Interviewer: The target is Coenzyme Q-binding protein COQ10 START domain-containing protein, with the sequence: MRPVEYRFSTIWRIDAPVQDVWAAIQDSARWPEWWHNVERVDQLDAGSDQGVGAVQRYTWKGWLPYRLVFDMRVTRVEPLVALEGEATGDVEGAGRWSFSTGGHNLTVVRYDWCVRTNRTWMNALAPLLRPVFQWNHDAVMREGGAALARRLACASS

The starting minibinder is: SERERRRAEAILAFLRGFLRALRAYQAGARRKNAEEGATEEDLEDDDLQSRWIPWLQRMRRLTEAWLAAN

Predicted complex (target, then binder):
Amino acid sequence: MRPVEYRFSTIWRIDAPVQDVWAAIQDSARWPEWWHNVERVDQLDAGSDQGVGAVQRYTWKGWLPYRLVFDMRVTRVEPLVALEGEATGDVEGAGRWSFSTGGHNLTVVRYDWCVRTNRTWMNALAPLLRPVFQWNHDAVMREGGAALARRLACASS
Amino acid sequence: SERERRRAEAILAFLRGFLRALRAYQAGARRKNAEEGATEEDLEDDDLQSRWIPWLQRMRRLTEAWLAAN
Repeated sequence: MRPVEYRFSTIWRIDAPVQDVWAAIQDSARWPEWWHNVERVDQLDAGSDQGVGAVQRYTWKGWLPYRLVFDMRVTRVEPLVALEGEATGDVEGAGRWSFSTGGHNLTVVRYDWCVRTNRTWMNALAPLLRPVFQWNHDAVMREGGAALARRLACASS
Repeated sequence: SERERRRAEAILAFLRGFLRALRAYQAGARRKNAEEGATEEDLEDDDLQSRWIPWLQRMRRLTEAWLAAN
């Protein structure tokens, strides 16, 4: 059975300078402080200068009946532009954060997430699971975007 | 509202279909395990039996209760 691939894409529009948005997203150890769906982030490897090769273990709690645990290895850091990583664990694949400015105090963030699972029943029932995983992913990302916007608004006041 | 009711009815149909598909999958996996020894781990997957199936059953019951009340 070939693993089913899931592709998700999310856009956040955040009223904050790109430097602040970049710093908040890059500092994933602090995500549990503001992104309630992130239960824990453990640094497993610090990587090189600028963070390439760093490995963090994420524990996610969404709306589905399980915790999602995977390791993300940072594969590319392009400051203020892009942050990329490869995932292994409960899911395998890749993620990319992309940043652009829509003006002085507006940052547009795009998150692309392409993953698969090795669980046989999930791949066999993928047509039924696809809308469930899409809903869960979108809900988690919507909460994150709203929470980040609030965190950065409070920090600038 | 009428839109909320239509959404709940669609969710219920989906949940019922999903549970039926899982039952069919499990029946097929048991037959295949008896023949080939494959997929036994999936049948005994703690997350499927202890978390996913009860969660789907709970969501179905909650949706049924909402529709009965509305």

Designer: Every structure and every shift in binding here comes from prediction, not measurement.

Interviewer: What happens with W52F, in the binder's second helix?

Designer: W52F ranks far lower than the starting design, which remains the incumbent. The tryptophan lies against the target's loop residues L64, P65 and Y66 and its helical residues W121, M122, L129 and F133. With phenylalanine, the binder has no reliable placement. The smaller ring probably cannot span loop and helices as the indole does.

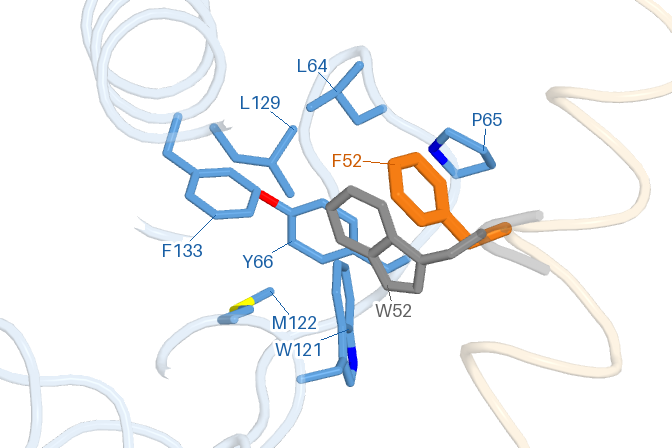
W52F beside target L64, P65, Y66, W121, M122, L129 and F133, with the old side chain gray, the new one orange and target residues blue. Dashes in these pictures mark polar contacts in a single prediction; the text goes by what most predictions agree on, which may be fewer bonds.

Interviewer: And F18H, in the first helix?

Designer: Predicted binding is much weaker with F18H. The phenylalanine rests on target L128 and L129, while the variant finds no convincing bound arrangement. Histidine is smaller and more polar, likely a poor partner for leucine side chains, which offer it no hydrogen bonds.

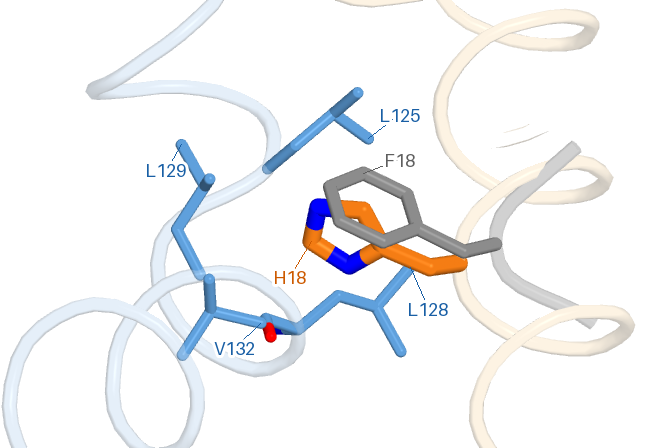
F18H, overlaid on the earlier design's pose, with target L125, L128, L129 and V132.

Interviewer: What does A13P do?

Designer: A13P leaves the ranking essentially unchanged and is not kept. Neither residue at this first-helix position makes lasting contact with the target. Proline often disturbs a helix, but no cost is apparent here.

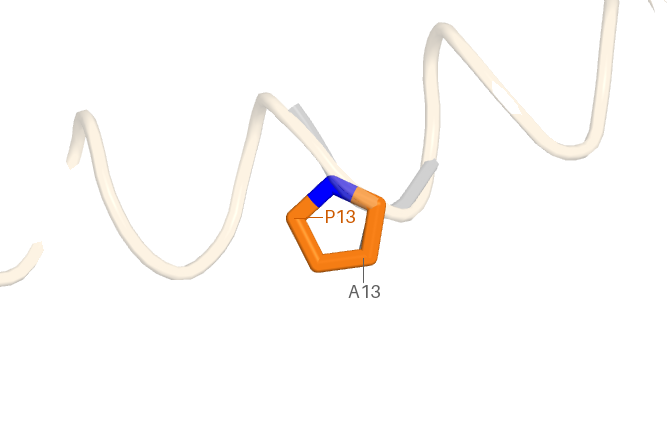
A13P, with no target residue near enough to draw.

Interviewer: How about F18K/L22F/Y25H/D42E?

Designer: That set is expected to reduce affinity sharply. In the incumbent, binder F18 covers target L128 and L129, and binder L22 meets target W121 and L125. Binder Y25 touches target W121 and A124 and hydrogen-bonds to the W121 backbone, while binder D42 has no stable contact. The variant cannot be placed with confidence. A charged lysine among leucines is a plausible cause, though the edits are not separated.

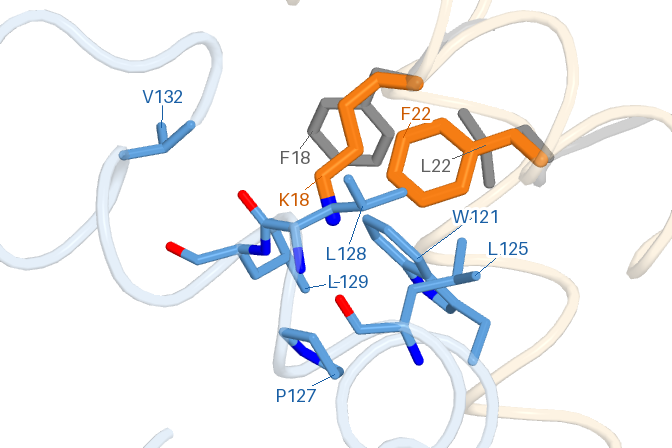
F18K/L22F, superimposed on the earlier pose, with target W121, L125, P127, L128, L129 and V132.

Interviewer: Where does L22R/R51M rank?

Designer: Far lower, with no dependable model of the complex. L22R puts a charge where leucine meets the target's hydrophobic W121 and L125, and R51M replaces an arginine lying against target P65. Burying the new charge may be costly, but either edit could contribute.

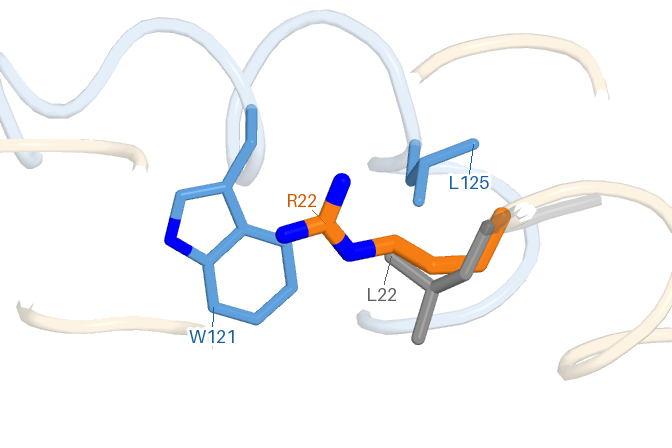
L22R, overlaid on the earlier pose, beside target W121 and L125.

Interviewer: What comes of F14M/L22F?

Designer: F14M/L22F makes predicted binding much weaker. Binder F14 sits against target L128, P131 and V132, and binder L22 against target W121 and L125. Both replacements are hydrophobic, yet the bound position becomes uncertain, which suggests that shape matters at one or both sites.

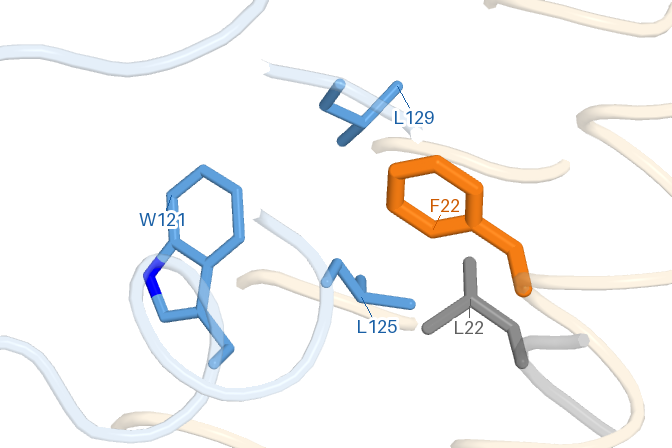
L22F with target W121, L125 and L129.

Interviewer: And F14H by itself?

Designer: F14H is expected to enhance affinity, and this variant becomes the incumbent. Histidine gives up the phenylalanine's contacts with target P131 and V132, but stays against L128 and hydrogen-bonds to its backbone. Binder F18 also gains contact with target W121. The benefit may come from a ring that can both rest on a leucine and pair with the polar main chain beside it.

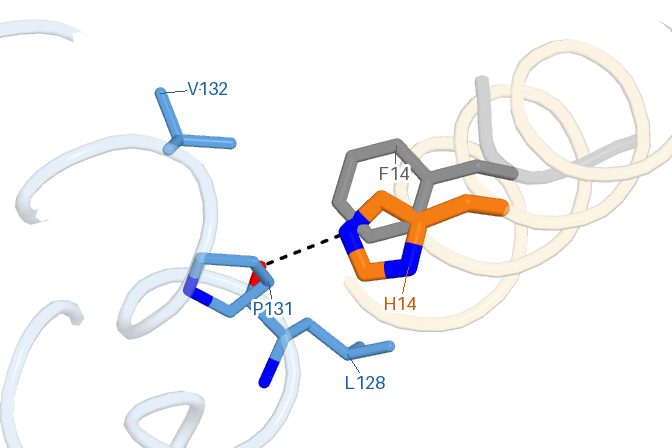
F14H with target L128, P131 and V132.

Interviewer: What does E40R do on that background?

Designer: Predicted binding is about the same with E40R, so the incumbent stays. The edit reverses a charge in the second helix, but neither side chain steadily engages the target, which probably explains the indifference.

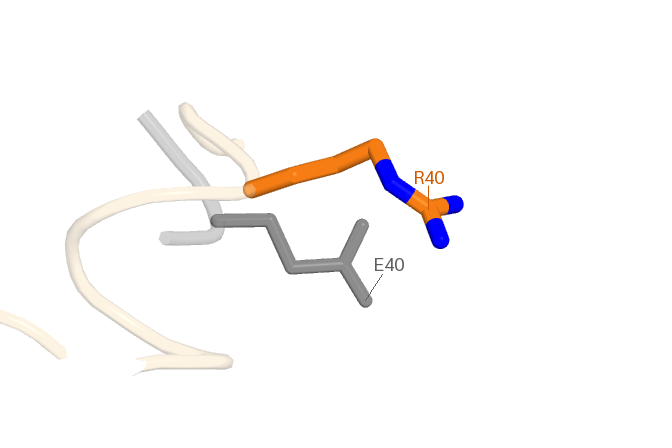
E40R, with no target residue within drawing distance.

Interviewer: How does Q49M/I53L fare?

Designer: Q49M/I53L ranks far higher, and both edits join F14H in the incumbent. The glutamine has no lasting contact, whereas methionine reaches target W121. Binder D45 also gains contact with target W121, binder L48 with target Y66, and binder W52 with target V132. Meanwhile, target W121 loses its contact with binder F18 and its backbone hydrogen bond with binder Y25. A flexible, nonpolar methionine should suit an indole, but binder L53, though not in steady contact, might help by adjusting how the helix sits.

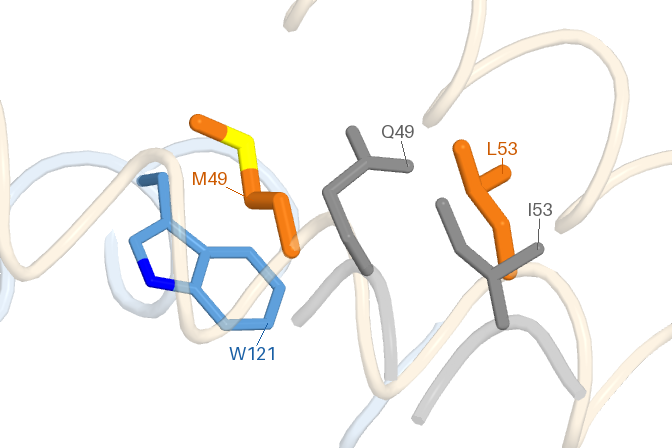
Q49M/I53L near target W121, with the old binder laid onto the new pose.

Interviewer: What about F18I/E41D/E44Y/D45E?

Designer: A large reduction in affinity is expected, and no trustworthy pose emerges. F18I replaces the ring lying on target L128, L129 and V132. Binder E44 and D45 both form salt bridges with target R119 in the incumbent, and D45 also touches target W121. Tyrosine removes one of those charges and glutamate extends the other, while binder E41 has no regular partner. Either the packing or the charge pairing could be suffering.

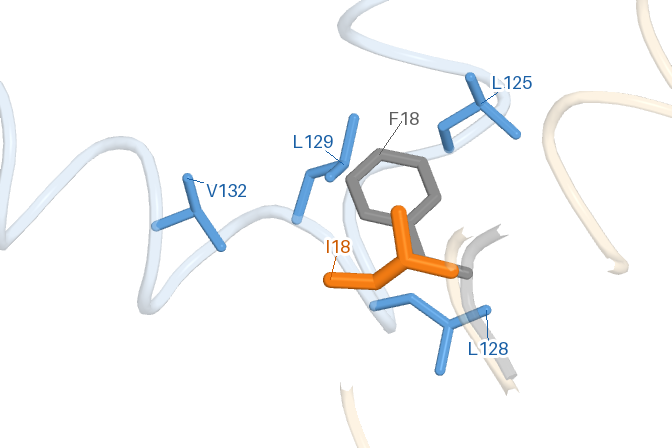
F18I among target L125, L128, L129 and V132.

Interviewer: And L22R/E44M?

Designer: That pair ranks far lower, with its placement unresolved. Arginine again replaces the leucine facing target W121 and L125, and methionine cannot keep the glutamate's salt bridge to target R119. Both variants carrying L22R fare badly, hinting that the position needs a nonpolar residue, although neither isolates it.

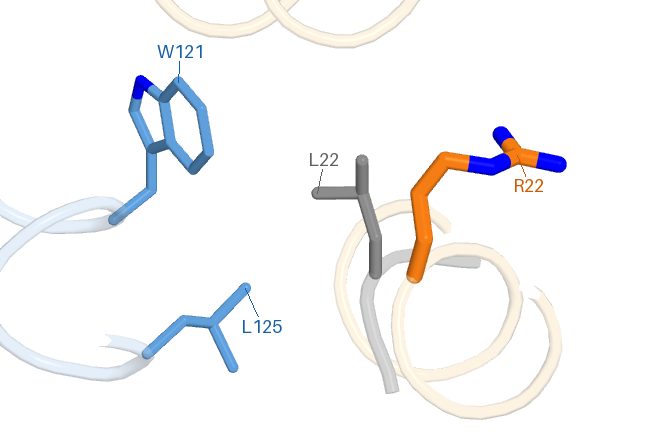
L22R, superimposed on the earlier pose, with target W121 and L125.

Interviewer: What is the result for H14Y/Q26H/M49Q/W52F?

Designer: Predicted binding is far weaker, and the complex cannot be modelled with confidence. The edits replace the histidine bonded to the target's L128 backbone, the methionine on target W121 and the tryptophan spanning the site. Binder Q26 has no persistent contact. W52F is very damaging alone in the starting design, so it may be enough to explain this.

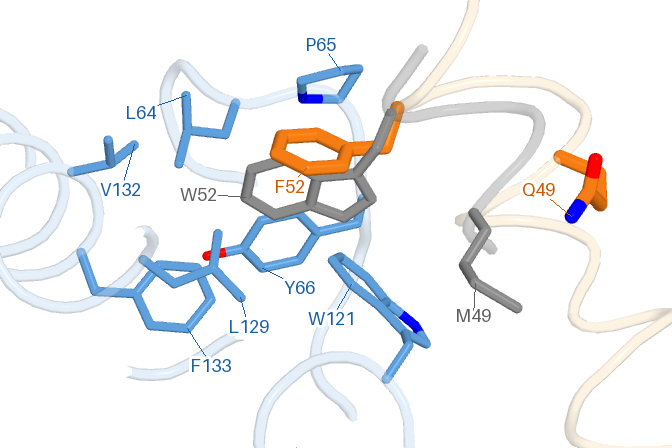
W52F/M49Q with target L64, P65, Y66, W121, L129, V132 and F133.

Interviewer: How does R51M/W55L compare with the incumbent?

Designer: It is expected to reduce affinity greatly. Binder R51 only grazes target P65 and Y66, but binder W55 hydrogen-bonds to the target's W63 backbone and lies against its L64, P65, V132 and W135. The variant has no reliable bound position. Leucine lacks both the indole's breadth and its hydrogen-bond donor, making W55L the likelier cause.

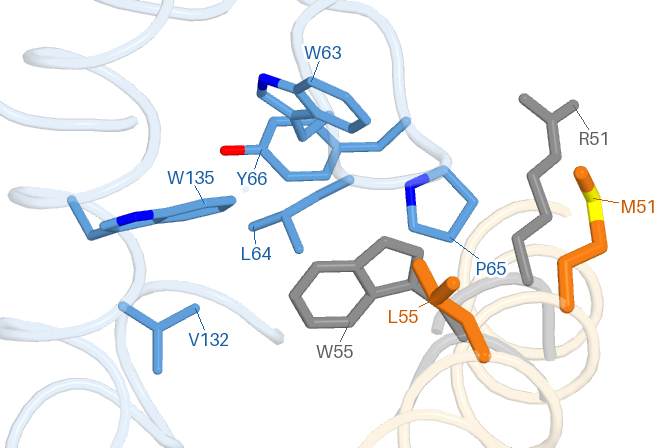
W55L/R51M with target W63, L64, P65, Y66, V132 and W135.

Interviewer: What happens with L19Q/E40R/M49R/P54V?

Designer: This variant ranks higher, and all four edits are carried into the incumbent. Arginine keeps the methionine's contact with target W121, while binder positions 19, 40 and 54 have no steady contact before or after. Binder Y25 loses target A124, binder W55 loses target W135, and binder E44 loses its salt bridge to target R119, so the contacts do not explain the gain. Arginine can pair favorably with an aromatic ring, and removing proline may steady the second helix, but both ideas are conjecture.

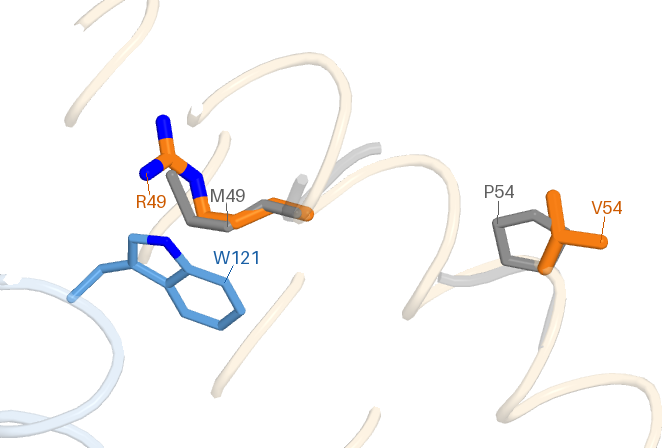
M49R/P54V with target W121.

Interviewer: And F18L/D45G/L48V/R51Y?

Designer: Predicted binding is weaker, so these edits are dropped. Leucine at binder position 18 holds target L128 and L129 but loses V132. Glycine gives up the salt bridge to target R119 and the contact with W121. Valine keeps target R119 and W121 but no longer reaches Y66, and tyrosine merely brushes target P65. Binder Y25, E44 and W52 pick up target A124, R119 and M122, respectively, apparently too little to make up for the smaller side chains.

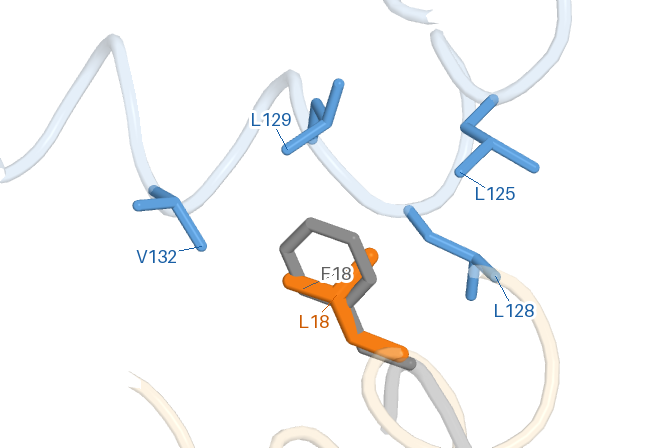
F18L with target L125, L128, L129 and V132.

Interviewer: Where does F18N/L48P/R49K/R51E land?

Designer: It ranks far lower, without a credible bound arrangement. Polar asparagine replaces the ring on target L128, L129 and V132. Proline replaces a leucine touching target Y66, R119 and W121, and could distort the helix right at the interface. The arginines against target W121 and P65 change too, so no single edit can be blamed.

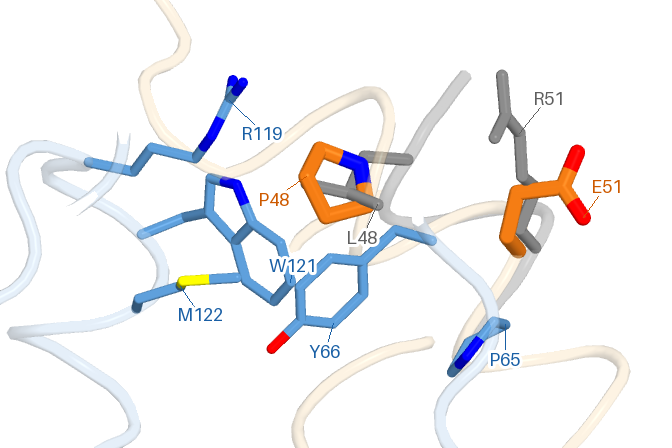
L48P/R51E, overlaid on the earlier pose, with target P65, Y66, R119, W121 and M122.

Interviewer: What does R51K do alone?

Designer: R51K makes no appreciable difference to predicted binding, and the incumbent keeps arginine. That residue rests on target P65, which lysine only skims. The charge is preserved, and close contact there seems to matter little.

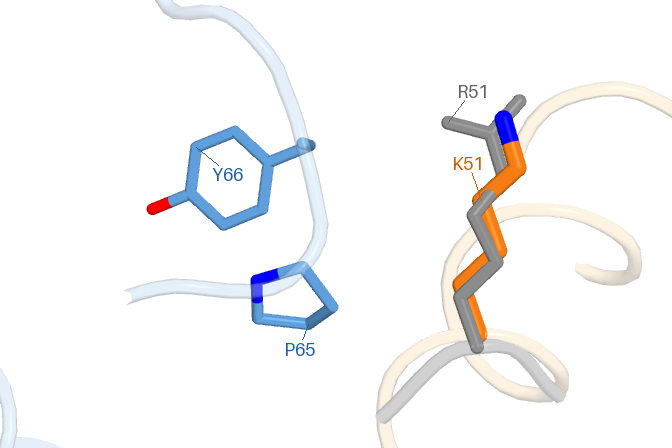
R51K beside target P65 and Y66.

Interviewer: And W55I?

Designer: W55I is expected to reduce affinity severely. The tryptophan bonds to the target's W63 backbone and covers its L64, P65 and V132, whereas isoleucine scarcely reaches L64. Binder W52 also loses target L64 and P65, and binder L22 loses target L125. Binder I11 and H14 now touch target W135, and binder D45 hydrogen-bonds to target W121. This rearrangement suggests that binder W55 helps seat the second helix against the target's loop.

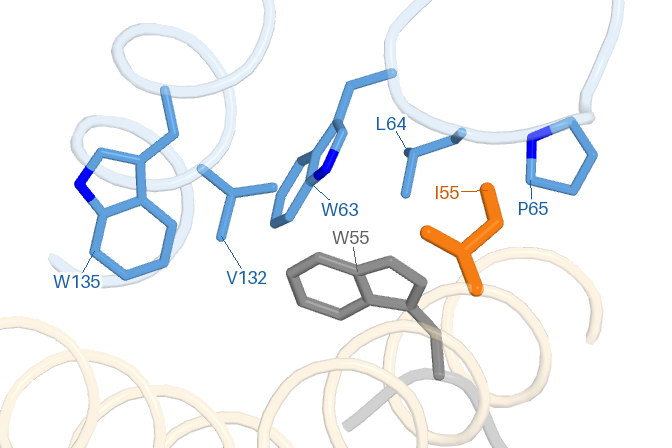
W55I with target W63, L64, P65, V132 and W135.

Interviewer: Which design is best overall?

Designer: The incumbent carrying F14H/L19Q/E40R/Q49R/I53L/P54V, which ranks far higher than the start and has a confidently predicted interface. Its sequence is: SERERRRAEAILAHLRGFQRALRAYQAGARRKNAEEGATREDLEDDDLRSRWLVWLQRMRRLTEAWLAAN

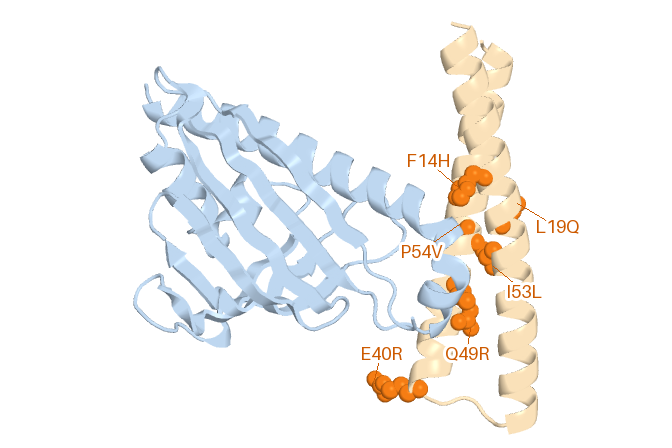
The whole final complex, with the target pale blue, the binder pale orange and side chains that differ from the start as orange spheres.

Interviewer: What does this target want from a binder?

Designer: The predictions favor large aromatic side chains on its mostly hydrophobic surface, supported by hydrogen bonds to its backbone. Single edits give the clearest evidence. They favor tryptophan at binder position 52 to bridge the target's loop and helices, tryptophan at 55 to bond to the target's W63 backbone, phenylalanine at 18 against target L128 and L129, and histidine at 14 to reach the target's L128 backbone.

Combined edits give less certain support to the binder residues around target W121: leucines at 22 and 48, tyrosine at 25, a long methionine or arginine at 49, and aspartate at 45, which also pairs with target R119. Binder positions 13 and 40 appear tolerant, and 51 accepts lysine. The predictions argue against shrinking either tryptophan, putting polar or charged residues at binder positions 18 or 22, and assuming that one hydrophobic side chain can stand in for another.